Biochemist: A helix of our target, a GntR family transcriptional regulator, presents a glutamate flanked by tryptophans from the binder, a nanobody.

Target sequence: MTATNAPAAHDGDVARTGGQEPERSAPRSADGIAELFRGAIRTGQLGDGERLPTVRQTARDFDVAQATAAKAYRTLEQEGLVVTRTAAGTRVAPGASRAPGTVVAHARALVESAQGNGVDLDETVGVLRALWAESTG

Starting nanobody: QVQLVESGGGLVQPGGSLRLSCAASGKNHYFGWANWVRQPPGKGLEWVSGIGDGKGEKTYADSVEGRFTIIRDNDKKMVYLQMTSLKTEDTAVYYCARTRSYSLGMGYEGQGTQVTVSS

Co-folded model of the target and the binder:
């Protein structure tokens, strides 16, 4: 879905100024797709051991040839950020992310709950700090 | 709520230099893994450079490596793109972007800044 460019947007159109929804498309190159996943892994949006989408799914999501998505994953593997196994697919390599996948999964669930209940980032971080302090005492 | 505001573009001759700036403002001003992307006239988006939030890992597209430098200043909540040895092929609208989600792509929310390299 994010691979589909803005349906009506035209470059240079004044109607795109200000209040338009942010552009959701990604650069349609292997380097751009690799950078997207590299950022997700290094920031902790994908934790160690977590599975990446299949090459076919990524190609569909970004509206690129499967060869382009495959090249992106090869680049990530050559950099040691992911590992690929026939039965297990492509997964974040141990130590590549900010956190283990289990920690990231809980954080993702918290973010989804917070957003669904109108709790903003600062308040959510405050809750985490309070809970962390409680658990250490 | 988070706004990314690009500036520093302009008209420059081939071989010239420009420094682009990206300011994050608003309540949730976390850059994360920050990026510059560009859209040349009549073409799709093209990734240019990225920088990590921790140890400051820097990445560059082959077409700009050696000519562009990405810089991050967390105290000022700024990301810069120092461009040198500019070529006509560098003409584009440049956007500051951050990785919001691998399923949503690189999120850029500003209007961009126009760079025109022309003799």

How do they meet?

Structural biologist: Numbering each chain sequentially, without an antibody scheme, that glutamate is target Glu35. Binder Trp33 and Thr59 hydrogen-bond to it, while Trp47 and Met106 lie against it. Structures and outcomes here are all computed, with verdicts resting on predicted interface scores rather than measured affinities. Each nanobody mutant is built on and compared with the best design so far, the reference.

Biochemist: What do T99Q and S103Q do?

Structural biologist: Thr99 touches target Leu36 and makes a backbone hydrogen bond with Gln45; Ser103 has no steady partner. The mutant is superior by the score and becomes the reference. Gln99 hydrogen-bonds to the target's Leu36 backbone and meets Gly39, though binder Asn28 leaves target Leu121. Gln103 stays unengaged, so longer reach at 99 may help, but neither mutation is tested alone.

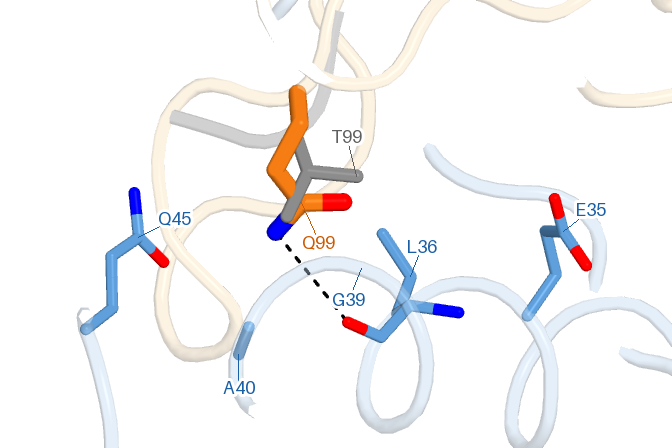
T99Q, old side chain gray and new orange, with target Leu36, Gly39 and Gln45 in blue. These views use one predicted model apiece and draw its polar contacts as dashes; the text goes by what most predictions agree on, which may be fewer bonds.

Biochemist: And R100Y with Q103V?

Structural biologist: Of these, only Arg100 engages the target, through a backbone hydrogen bond with Gln45. By the score, this is far inferior. Tyr100 keeps that bond and meets target Arg24, while Val103 remains free. The binder shifts, and its Gln99 trades the target's Leu36 backbone for Glu35's, perhaps a poorer seating.

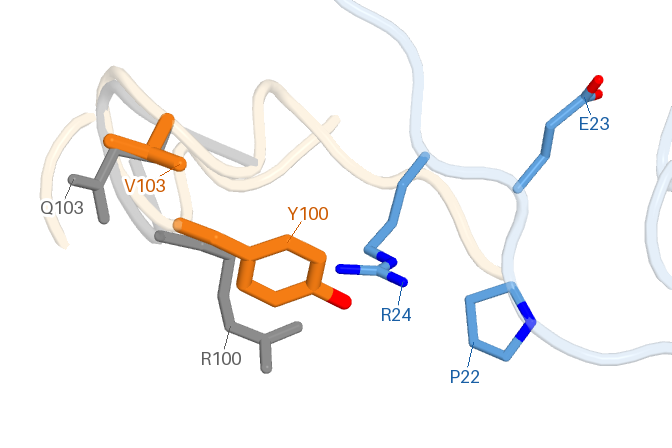
R100Y and Q103V with target Pro22, Glu23 and Arg24.

Biochemist: What about D53Y and E57W?

Structural biologist: Asp53 and Glu57 form salt bridges with target Arg98 and Arg42, respectively. The mutant scores as far inferior and cannot be placed reliably. Neutral aromatics probably cannot replace that charge pairing.

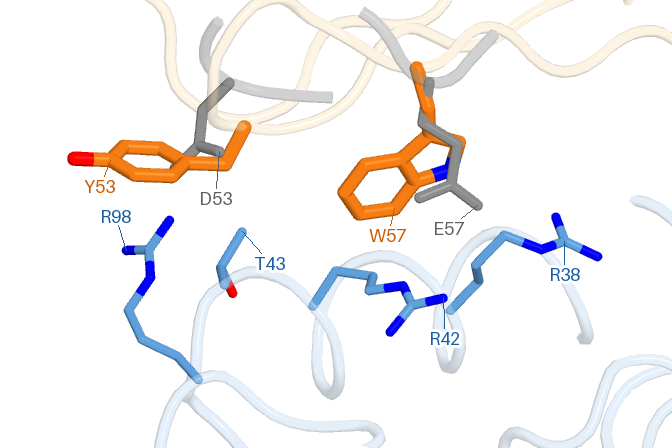
D53Y and E57W overlaid on the reference pose, with target Arg42 and Arg98.

Biochemist: Y30W and W33H?

Structural biologist: Tyr30 grazes target Thr43 and Arg98; Trp33 bonds to target Glu35 and covers Arg38, Gly39 and Arg42. The result is far inferior by the score. Trp30 finds no steady partner, and His33 keeps the hydrogen bond but loses both arginines. That lost coverage may outweigh contacts gained by binder Lys27 and Asn28 with target Asp120 and Leu121.

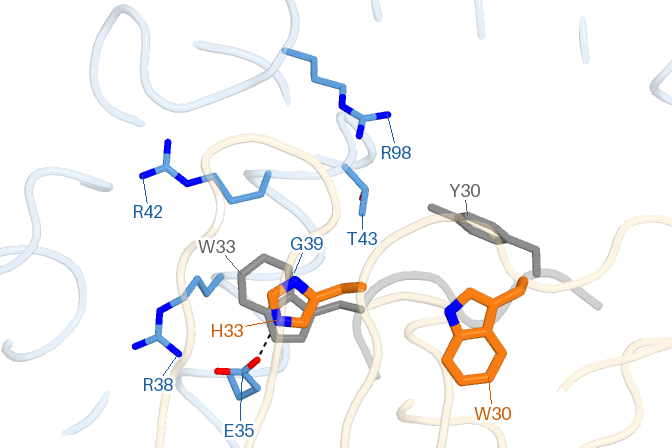
Y30W and W33H with target Glu35, Arg38, Arg42 and Arg98.

Biochemist: How does T59Y with L104D fare?

Structural biologist: Thr59 bonds to target Glu35 and touches Arg38; Leu104 has no stable contact. The score marks this far inferior. Its placement is uncertain; tyrosine may be too long to position its hydroxyl as threonine does.

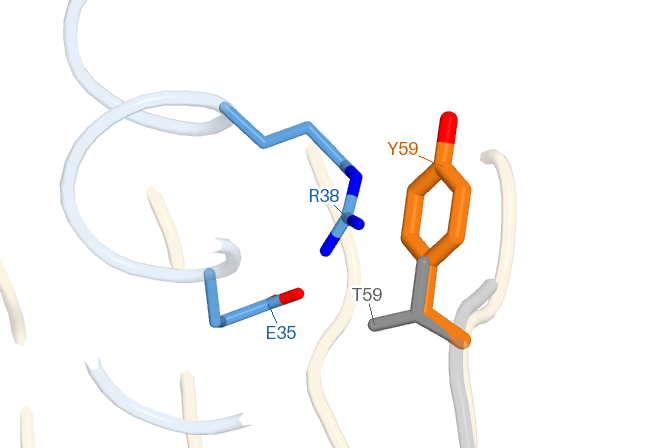
T59Y overlaid on the reference pose, with target Glu35 and Arg38.

Biochemist: D53N and R100H?

Structural biologist: Asp53 pairs with target Arg98, and Arg100 has its backbone bond with target Gln45. This mutant is far inferior too, without a dependable pose. Asparagine keeps aspartate's shape but not its charge, which could matter opposite an arginine.

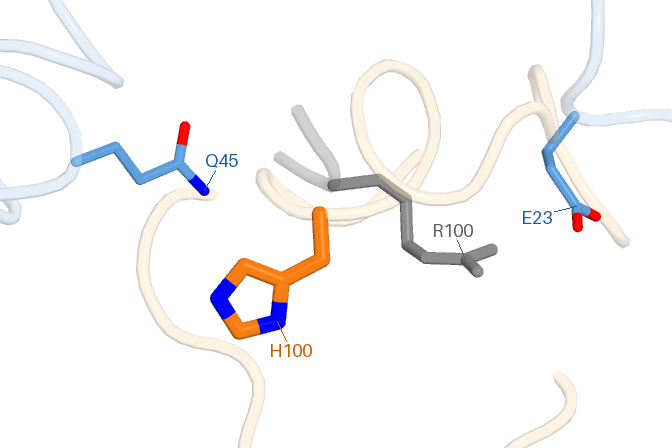
R100H overlaid on the reference pose, with target Glu23 and Gln45.

Biochemist: What happens with W33V and L104T?

Structural biologist: Trp33 spans the target helix from Glu35 to Arg42, while Leu104 is unengaged. The pair proves far inferior by the score. Val33 reaches only target Gly39, and Thr104 just brushes Glu23. Valine presumably lacks both the breadth and the hydrogen-bond donor this spot favors.

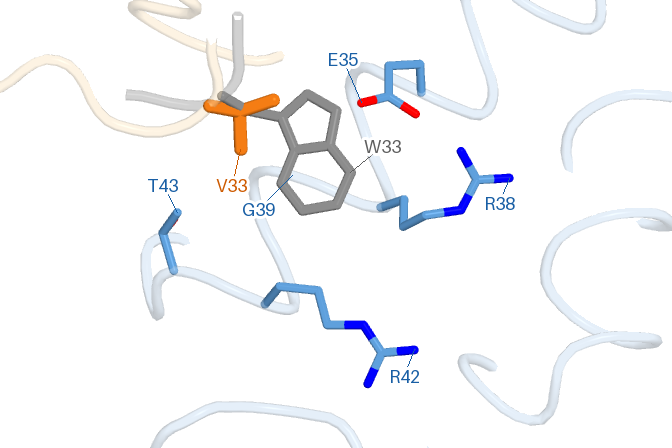
W33V with target Glu35, Arg38, Gly39 and Arg42.

Biochemist: And D53N with R100T?

Structural biologist: The original partners are again target Arg98 and Gln45. It scores as far inferior, with no trustworthy placement. Every mutant lacking Asp53 fares this way, suggesting its charge matters, although each carries another mutation.

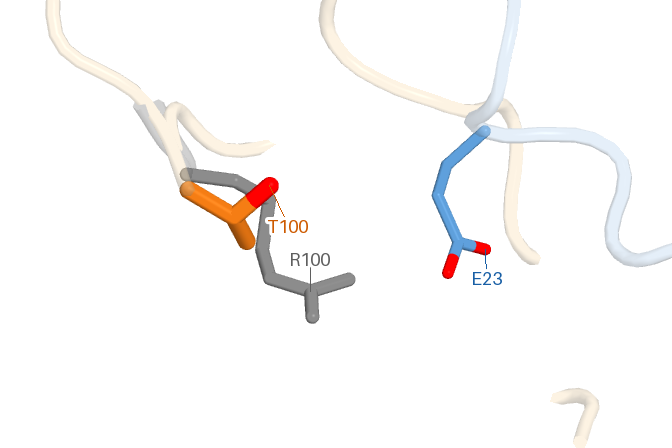
R100T overlaid on the reference pose, with target Glu23.

Biochemist: W33D and L104I?

Structural biologist: Trp33 donates a hydrogen bond to target Glu35; Leu104 holds nothing steadily. The score is far inferior, and the pose unresolved. Aspartate gives up the ring and might repel that glutamate.

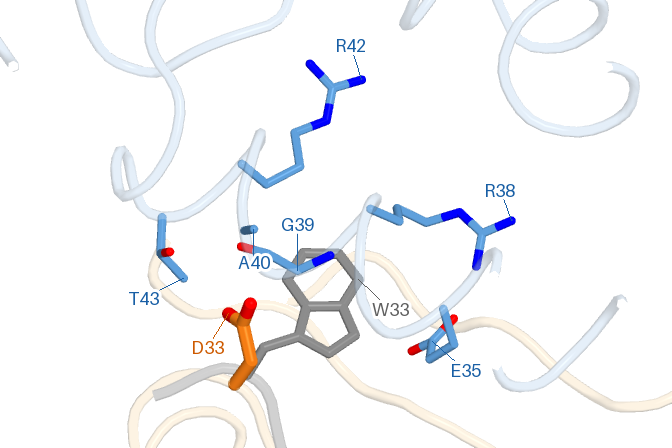
W33D overlaid on the reference pose, with target Glu35, Arg38 and Arg42.

Biochemist: What of W33E with S101R?

Structural biologist: Trp33 lies along the target helix, and Ser101 skims target Gln45. This is also far inferior by the score, with no reliable arrangement. Despite nearby target arginines, an acid seems a poor substitute for a broad ring.

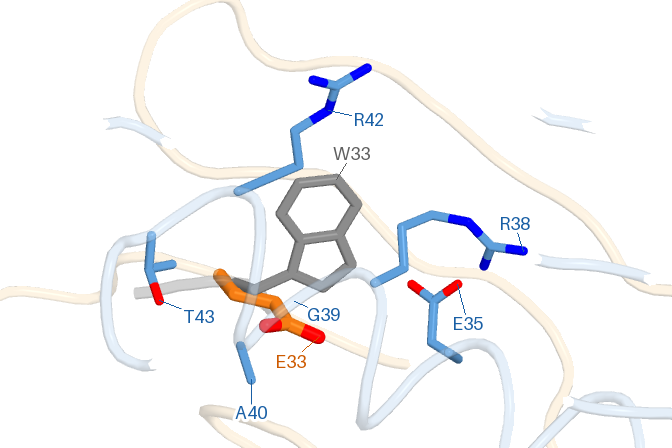
W33E overlaid on the reference pose, with target Glu35, Arg38 and Arg42.

Biochemist: N35Y and Y108L?

Structural biologist: Binder Asn35 grazes target Glu35, and Tyr108 rests against target Glu23 and Ser25. Superior by the score, this mutant becomes the reference. Tyr35 sits against Glu35, while Leu108 only brushes Glu23. The binder shifts, and its Gln99 exchanges the Leu36 bond for hydrogen bonds to target Thr43 and the Gly39 backbone. Fuller packing and this reseating may explain the gain, which could come from either mutation.

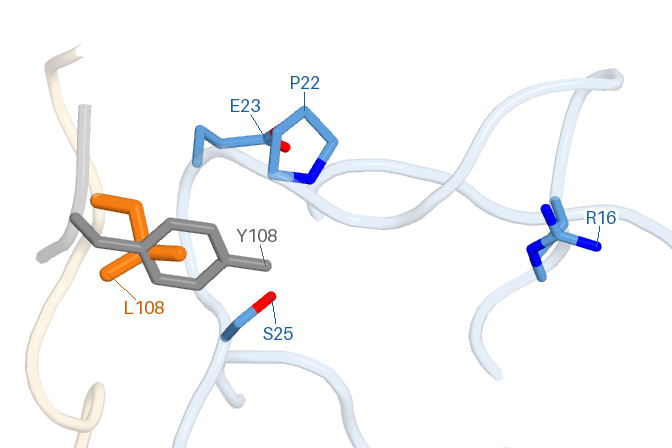
Y108L with target Pro22, Glu23 and Ser25.

Biochemist: How about Q99R and G105L?

Structural biologist: Gln99 hydrogen-bonds to target Gly39, Thr43 and Gln45; Gly105 lightly touches target Ala26, Leu36 and Phe62. The score puts this mutant far inferior. In a shifted pose, Arg99 meets target Ala40 without those bonds, and Leu105 meets Phe62. Binder Tyr35 gains target Leu36, but Arg100 loses Gln45, and Tyr102 loses target Phe37 and Ala40. Added bulk probably displaces the loop.

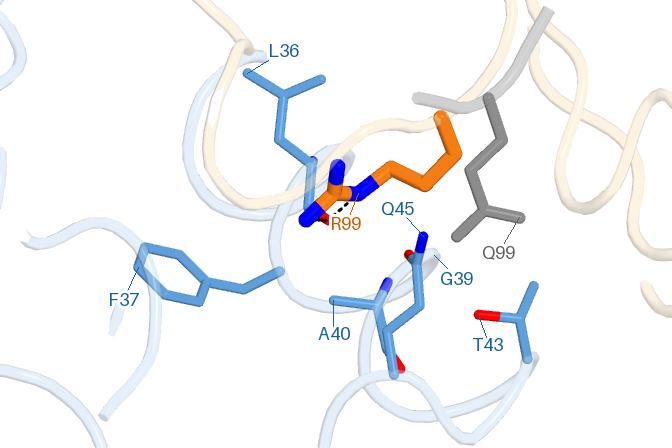
Q99R with target Gly39, Ala40, Thr43 and Gln45.

Biochemist: G50L and L104K?

Structural biologist: Gly50 has marginal contact with target Glu35, and Leu104 no lasting partner. The outcome is far inferior by the score. No pose is convincing, so crowding by Leu50 is only a guess.

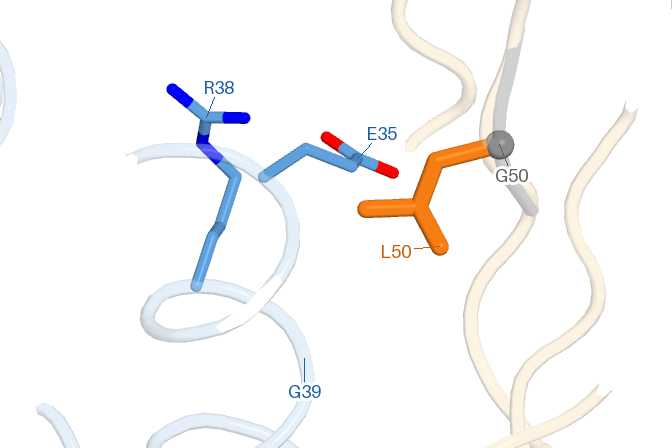
G50L overlaid on the reference pose, with target Glu35, Arg38 and Gly39.

Biochemist: What do E57L and G105T give?

Structural biologist: Glu57 pairs with target Arg42, and Gly105 skims target Ala26, Leu36 and Phe62. They give a far inferior score and an uncertain pose. Lost charge, a crowded loop or both could be responsible.

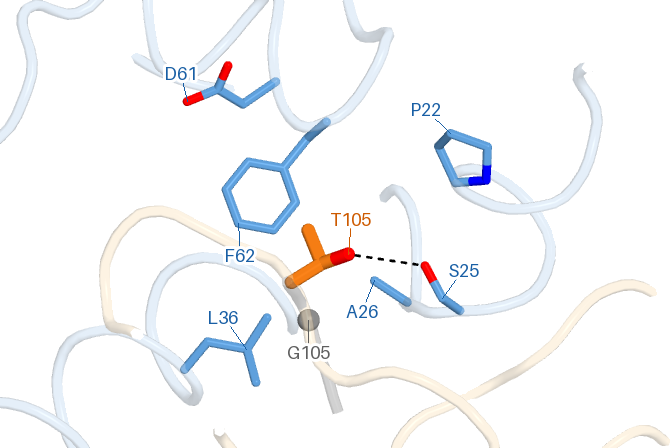
G105T with target Ala26, Leu36 and Phe62.

Biochemist: Y35N with M106I?

Structural biologist: Tyr35 lies against target Glu35, and Met106 against target Pro27, Glu35 and Leu36. By the score, the mutant is far inferior. Asn35 only grazes Glu35, and Ile106 loses it. As the binder shifts, its Gln99 returns from Gly39 and Thr43 to Leu36, and its Asp62 nears the like-charged target Asp31. This suggests Tyr35 supports the reference pose, though M106I confounds the comparison.

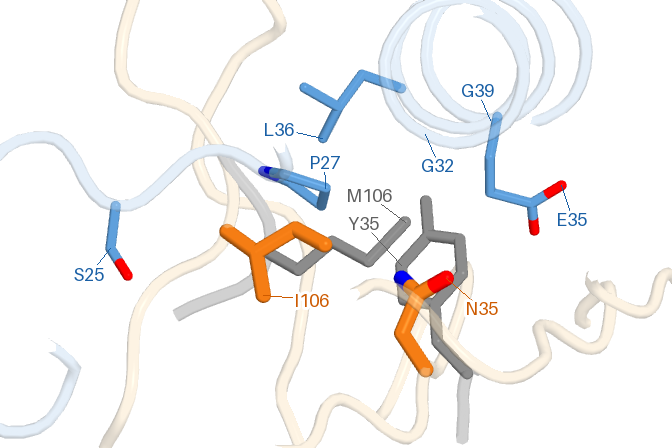
Y35N and M106I with target Pro27, Glu35 and Leu36.

Biochemist: And E57Y with M106R?

Structural biologist: Glu57 bridges to target Arg42, while Met106 covers target Pro27, Glu35 and Leu36. This scores as far inferior and cannot be positioned with confidence. Removing an acid while putting charge on a largely nonpolar patch is plausibly costly.

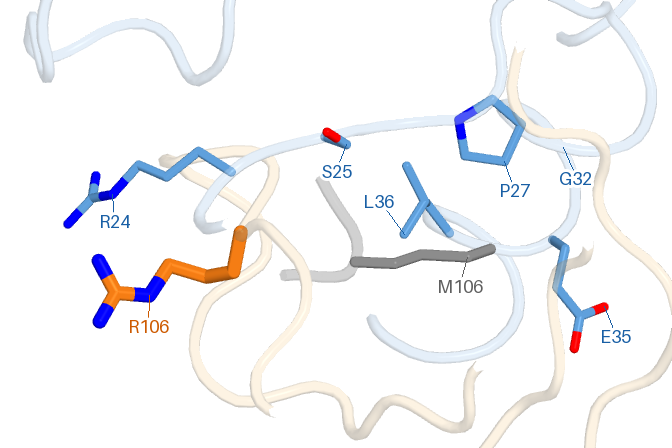
M106R overlaid on the reference pose, with target Pro27, Glu35 and Leu36.

Biochemist: Which design is best overall?

Structural biologist: The one carrying N35Y, T99Q, S103Q and Y108L. It is far superior to the start by the score, with a moderately confident predicted interface.

Its sequence: QVQLVESGGGLVQPGGSLRLSCAASGKNHYFGWAYWVRQPPGKGLEWVSGIGDGKGEKTYADSVEGRFTIIRDNDKKMVYLQMTSLKTEDTAVYYCARQRSYQLGMGLEGQGTQVTVSS

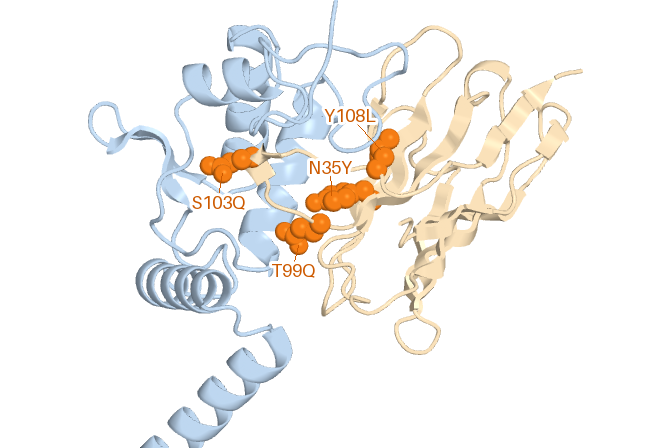
The final complex, target pale blue and binder pale orange, with side chains differing from the start as orange spheres.

Biochemist: So what does this target want from a binder?

Structural biologist: The predictions favor surrounding target Glu35 with aromatics at binder 33, 35 and 47, hydrogen-bond donors in Trp33 and Thr59, and flexible, nonpolar Met106. They favor acids at 53 and 57 facing target Arg98 and Arg42, glutamine at 99 bonding around target Thr43, and the backbone bond at Arg100. Binder Tyr102, never varied, covers hydrophobic target Phe37, Ala40, Leu46 and Pro53. Because mutations come in pairs, individual roles remain inferences, but the predictions argue against shrinking or acidifying Trp33, neutralizing either acid, charging position 106, or adding bulk at Gly50, Thr59 or Gly105.